# Designing a minibinder for the Jerky protein homolog

The target is the HTH CENPB-type domain of the human Jerky protein homolog.

Target sequence: QRRTLHTPKLEHLDRVLYEWFLGKRSEGVPVSGPMLIEKAKDFYEQMQLTEPCVFSGGWLWRFKARHGIKKLD

Starting binder: SSPEDVEGFKEYFDEAYAEAGGSKVEALQDVVNVFLRVPDKSPTARLAIQLLNELIALVKANPGKYSAEQVRDAAARLVFRALDMTEEEAAALQ

Folding the sequences together gives this model.
Amino acid sequence: QRRTLHTPKLEHLDRVLYEWFLGKRSEGVPVSGPMLIEKAKDFYEQMQLTEPCVFSGGWLWRFKARHGIKKLD
Amino acid sequence: SSPEDVEGFKEYFDEAYAEAGGSKVEALQDVVNVFLRVPDKSPTARLAIQLLNELIALVKANPGKYSAEQVRDAAARLVFRALDMTEEEAAALQ
């Protein structure tokens, strides 16, 4: 895909973030868009990734669409 | 859908449009591909794909008629109209 979201490291970030999201939802913790973006940045830093990635509102929209997330809190 | 979701979509479209070298059709196709790569697509996602493909056909048939902003705003309306339906309502339109 044009945005190179198929790299193994960025795919791993995507999976880990989604699992974190599901975990928070199962605990009844409301998750907002800003919370997701902040957590994505945290995981990016923790995983010591070097690939360019902007955690913009557009990135968030694609993340939600990719995982079928219709609502955030 | 929230105003945040609408603005996020528009931002995604604008990014895709710029990456495509200013091609409205390629940006719309990028959006369709986002939905196509989702496994086990819901009826509302399938409807969004259908409506976006109709918009692509319209834009292709009318070169130069619609600005990128007009196409982006139309795409947003179609996507969120579909995603705001219940799955039962969307399935009934399929």

All structures and binding changes here are computed by a predictive model, not measured.

## Helix 2 and a late loop

Problem: Binder N33, in helix 2, has no lasting contact with the target. Does the substitution N33L help or harm binding?

Solution: It harms predicted binding, so the starting design remains the incumbent, the best so far. L33 only grazes target Q1, while binder E26 and A16 pick up target Q1 and R2, respectively. These contacts don't explain the decline.

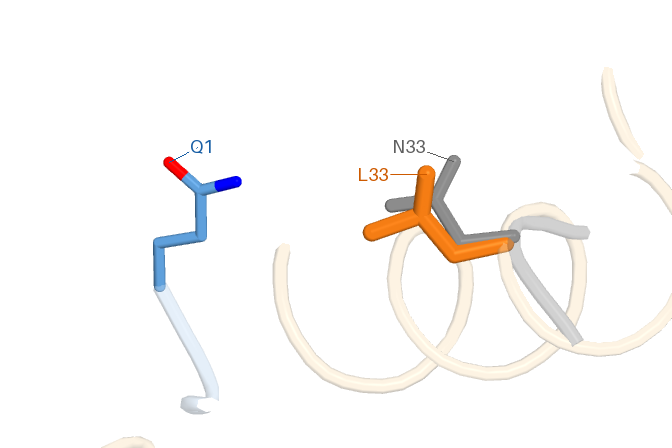
N33L near target Q1, with the old side chain gray, the new one orange and the target blue. Each close-up shows one of several predicted models, with close polar atoms joined by dashes; some don't hold up in repeat predictions, and the text doesn't count them.

Problem: Binder M85, in a loop, brushes target K70. What does M85D do to binding?

Solution: Decline, by the model's account. D85 forms no salt bridge with target K70, or any other stable contact. Binder E87 packs against that lysine, but binder E4 lands near target D73, where like charges may repel.

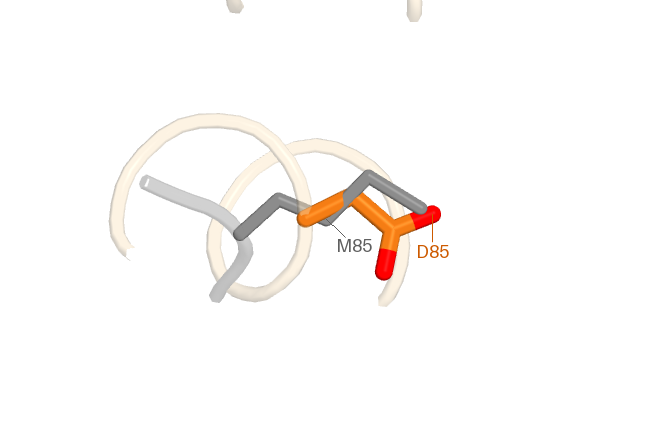
M85D, with the old binder laid onto the new pose and no target residue close enough to draw.

## Across helices 1 and 2

Problem: In binder helix 1, D5 forms a salt bridge with target K64 and E15 hydrogen-bonds to target S56. In helix 2, A27 and N33 have no regular partners. Would D5Y, E15D, A27W and N33Y together give a firmer hold?

Solution: No, the predicted hold is far weaker, and the model cannot place the binder reliably. Losing the salt bridge and shortening E15 may contribute, but no substitution can be singled out.

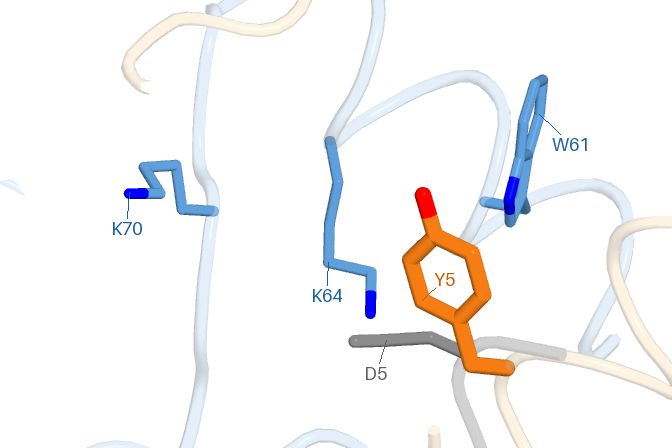
D5Y with target W61, K64 and K70.

Problem: Binder G8, in helix 1, lightly touches target G57, G58 and W61. Would binding suffer with G8Q?

Solution: No, predicted binding improves, and G8Q joins the incumbent. Q8 packs against target G57, L60 and W61 and hydrogen-bonds to K64. It probably fills space that glycine leaves empty, and glutamine also suits a helix better.

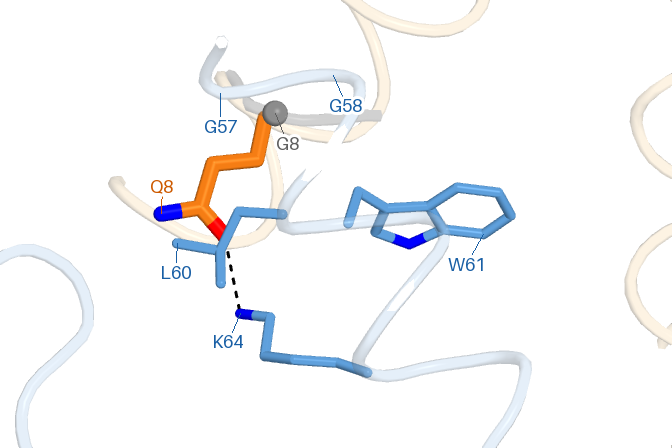
G8Q with target G57, G58, L60, W61 and K64.

Problem: Binder D30 rests against target R3, binder N33 has no steady partner, and T44 in binder helix 3 hydrogen-bonds to target K70. Do D30Y, N33Y and T44D together help or harm?

Solution: They harm predicted binding severely, leaving no trustworthy arrangement to inspect. N33Y appears in both steps that have ended this way, and N33L also lost ground, which makes position 33 a suspect without proving it responsible.

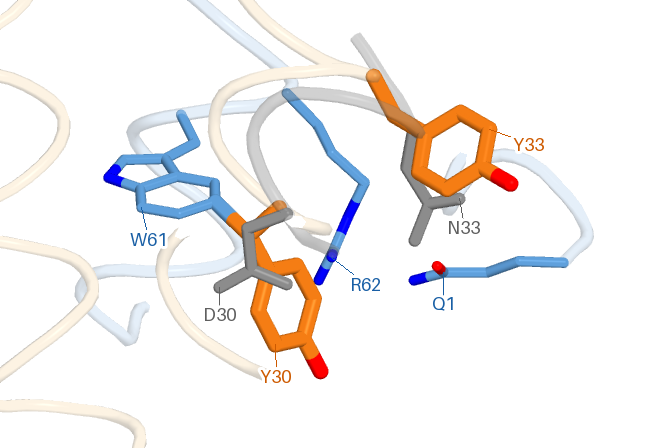
D30Y and N33Y with target Q1, W61 and R62, the old binder laid onto the new pose.

Problem: D30Y now comes alone, replacing the helix 2 aspartate that lies against target R3. What is the effect on binding?

Solution: None, or nearly none, is predicted, and the incumbent stays. Y30 skims target R2, binder Y12 stops packing against target R3, and binder R37 gains target H6 but nears the like-charged R62. These shifts may cancel. D30Y alone does not account for the previous collapse.

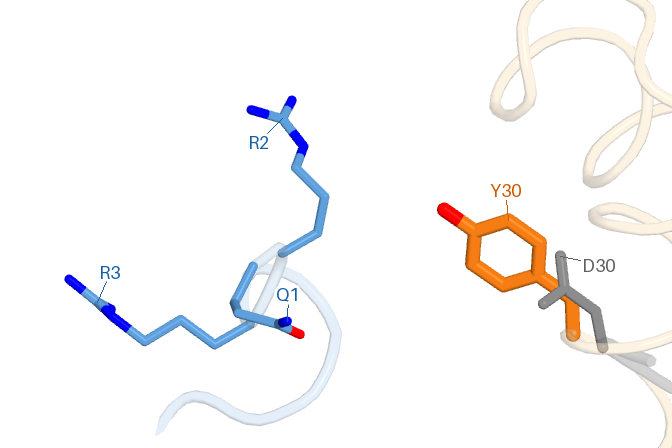
D30Y with target Q1, R2 and R3.

Problem: Binder Y12, in helix 1, hydrogen-bonds to target R3 and packs against R3, G58, W61 and R62. Would Y12F hold the target more firmly?

Solution: Yes, more firmly in the prediction, and Y12F is carried forward. F12 lets go of target R3 but keeps G58, W61 and R62. The ring seems to do the useful work, with the hydroxyl dispensable, though the contacts don't show why removing it helps.

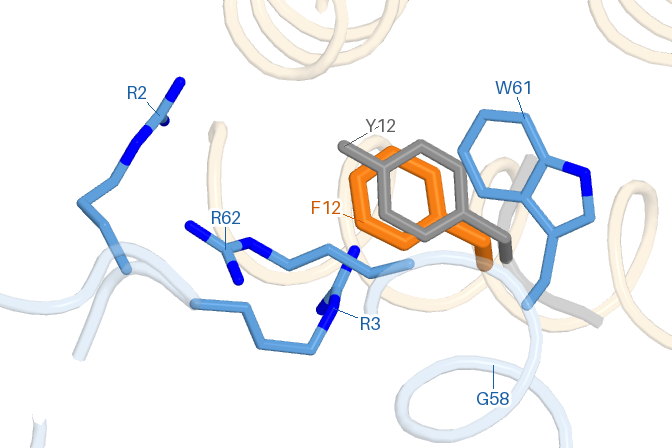
Y12F with target R2, R3, G58, W61 and R62.

Problem: Binder A16 has no steady contact, while binder D30 and V31 just reach target R2 and W61, respectively. Would binding suffer with A16V, D30G and V31I?

Solution: Yes, predicted binding suffers, and the set is dropped. V16 grazes target R2, I31 grazes target W61, and G30 has no stable partner. Among other shifts, binder V34 loses its packing against target W61. Glycine may loosen helix 2, but this step doesn't isolate it.

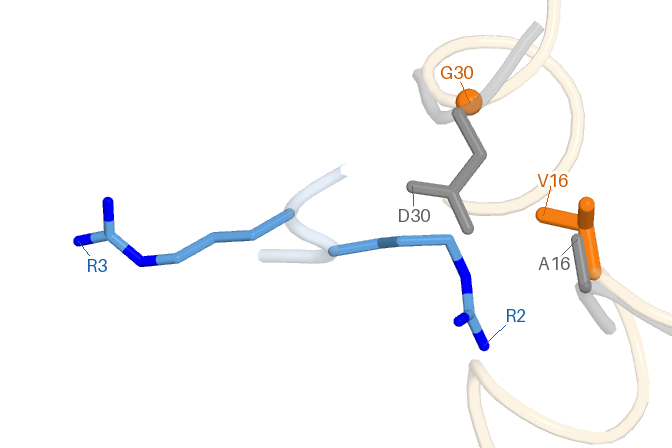
D30G and A16V with target R2 and R3.

## Around the target's W61 helix and N-terminus

Problem: Binder V34, in helix 2, sits against target W61 and R62. Binder R37 brushes target R66, which V38 in the binder's next loop packs against, and F80 in binder helix 4 grazes target W61. Do V34F, R37D, V38L and F80N help or harm?

Solution: They help predicted binding slightly, and all enter the incumbent. F34 spans target W61, R62, A65 and R66. D37 meets target T4, L38 keeps target R66, and N80 stays marginal. Binder E15 also gains a salt bridge to target R62, and binder V79 packs against target W61. Broader aromatic coverage and less positive charge near the target's arginines are both plausible contributors.

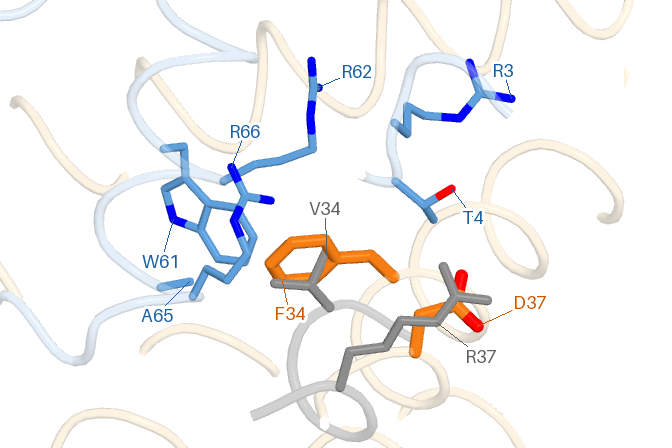
V34F and R37D with target R3, T4, W61, R62, A65 and R66.

Problem: Binder D5 and D30 form salt bridges with target K64 and R3, respectively. Binder F12 covers target R3, G58, W61 and R62, and binder A16 also lies against that R3. What follows from D5M, F12Y, A16W and D30W?

Solution: Decline, and a large one in the model. M5 packs against target W61 and K64, while Y12 keeps only target W61 and R62. W16 brushes target R2, and W30 lies against target Q1 and R2. Trading salt bridges for bulk may be costly, even though binder D37 now pairs with target R3. The incumbent stands.

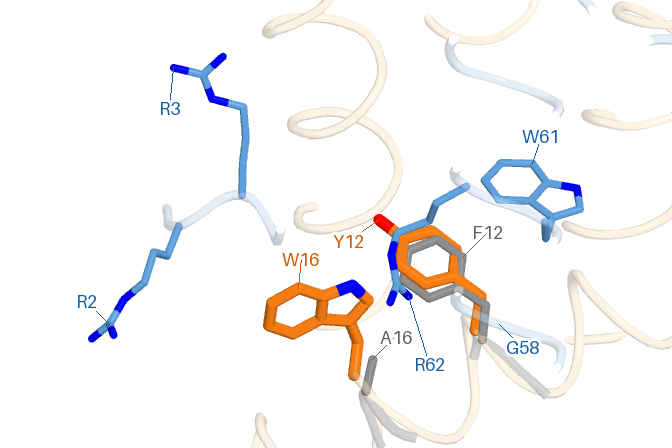
F12Y and A16W with target R2, R3, G58, W61 and R62.

Problem: Binder E11 packs against target G57 and G58, binder F12 and A16 have the same starting contacts as in the previous step, and binder F34 covers target W61, R62, A65 and R66. Would E11Q, F12Y, A16S and F34I tighten the hold?

Solution: No, the predicted hold is about as firm as before, so none is kept. Q11 hydrogen-bonds to the backbone of target G57 and G58, Y12 and S16 hydrogen-bond to target R3, and I34 keeps the partners of F34. New salt bridges to target R2 may offset losses that include binder E15's bridge to target R62.

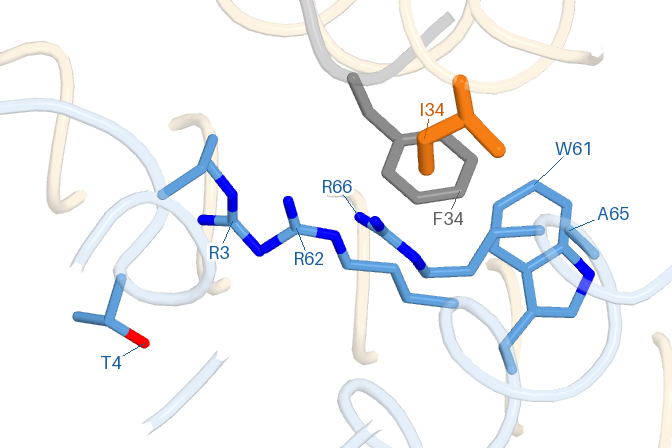
F34I with target R3, T4, W61, R62, A65 and R66.

## The rim of the interface

Problem: Binder P39, in the loop after helix 2, makes no lasting target contact. Would binding suffer with P39E?

Solution: No, it is predicted to hold steady, and the incumbent keeps proline. E39 finds no partner either, so its charge probably adds little. Elsewhere, gains such as salt bridges to target R2 come with lost packing against target R3, T4 and G58.

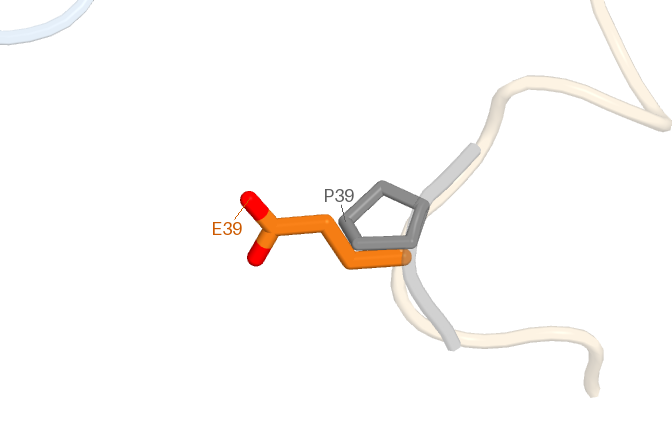
P39E, with no target residue near enough to draw.

Problem: Binder A45 and Q50 in helix 3, and A92 in helix 5, all lack stable target contacts. Do A45E, Q50R and A92Q help or harm?

Solution: They help slightly in the prediction and are carried forward. E45 just reaches target A65, while R50 and Q92 stay out of contact. Binder E11 exchanges packing against target G58 for a hydrogen bond to its backbone. An extra acid may suit this basic surface, but the contacts offer no clear explanation.

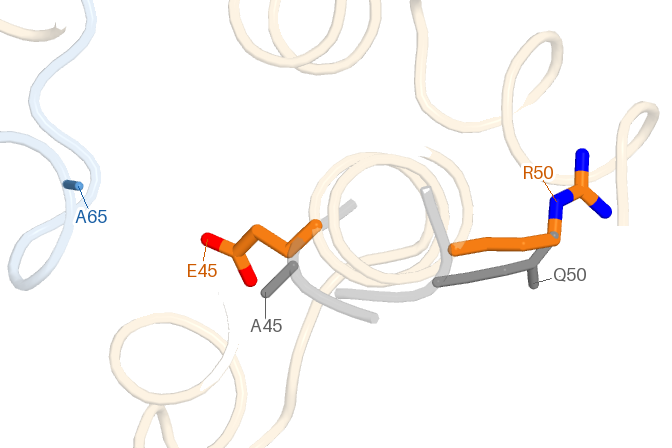
A45E and Q50R with target A65.

## Helix 1 and the target's glycine pair

Problem: Binder Q8 lies against target G57, L60 and W61 and hydrogen-bonds to K64. What effect does Q8L have on binding?

Solution: None to speak of is predicted, so glutamine stays. L8 keeps the packing without the hydrogen bond, suggesting that this bond is dispensable. New contacts from binder D37 to target H6 and from binder L83 to target K70 may also compensate.

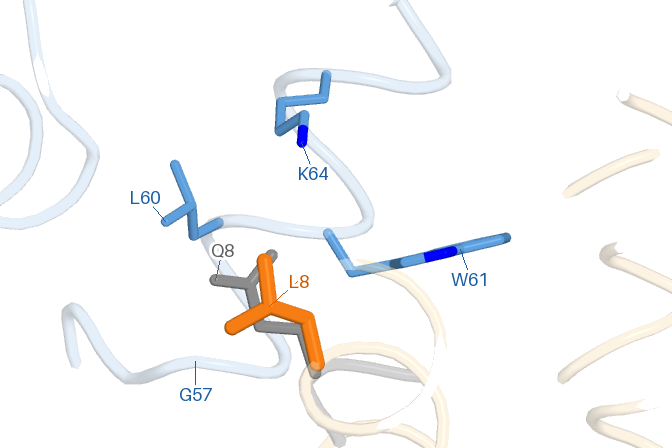
Q8L with target G57, L60, W61 and K64.

Problem: Binder Q8 starts with those same contacts, binder F12 packs against target G58, W61 and R62, and binder V31 has no steady partner. Would Q8G, F12Y and V31I hold the target more firmly?

Solution: No, about as firmly as before in the model, and the incumbent stays. G8 only skims target G57, G58 and W61, Y12 keeps the ring's partners, and I31 finds none. Undoing two earlier gains thus costs little here. New backbone hydrogen bonds linking binder E19 and A20 to target R2 may compensate, or the substitutions kept since may make those gains less important.

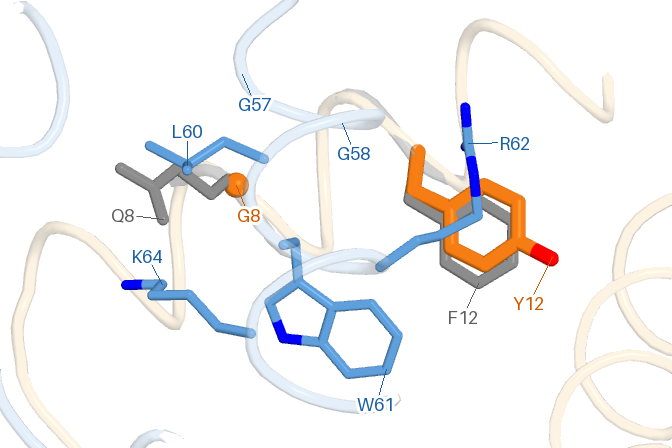
F12Y and Q8G with target G57, G58, L60, W61, R62 and K64.

## The whole interface

The best design carries G8Q, Y12F, V34F, R37D, V38L, A45E, Q50R, F80N and A92Q. Its predicted binding is far better than the starting binder's, and its interface is modelled with confidence.

Final binder: SSPEDVEQFKEFFDEAYAEAGGSKVEALQDVVNFFLDLPDKSPTERLAIRLLNELIALVKANPGKYSAEQVRDAAARLVNRALDMTEEEAAQLQ

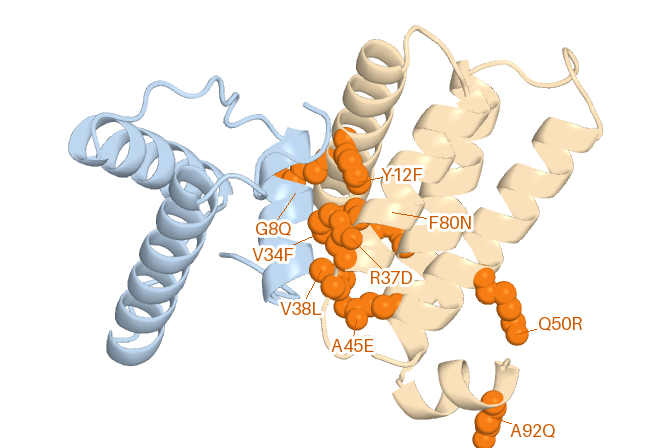
The final complex, with the target pale blue, the binder pale orange and side chains that differ from the start as orange spheres.

The predictions favor a binder that surrounds target W61, here with binder Q8, F9, F12, F34, F35 and V79. Binder position 8 takes glutamine or leucine, and position 12 suits an aromatic ring. Glutamine beats glycine and phenylalanine beats tyrosine as single substitutions, though those advantages appear to depend on context. Binder positions 34 and 38 suit hydrophobic side chains that extend the packing toward target A65 and R66.

Around that patch, the predictions favor acidic and polar partners: binder D5 for target K64, binder E15 for target S56 and R62, and glutamate or glutamine at binder position 11 for the backbone of target G57 and G58. They disfavor leucine at binder position 33, aspartate at 85, and the combination that puts glycine into helix 2. The steepest predicted losses come from sets that add several bulky residues while removing acidic side chains facing this positively charged target.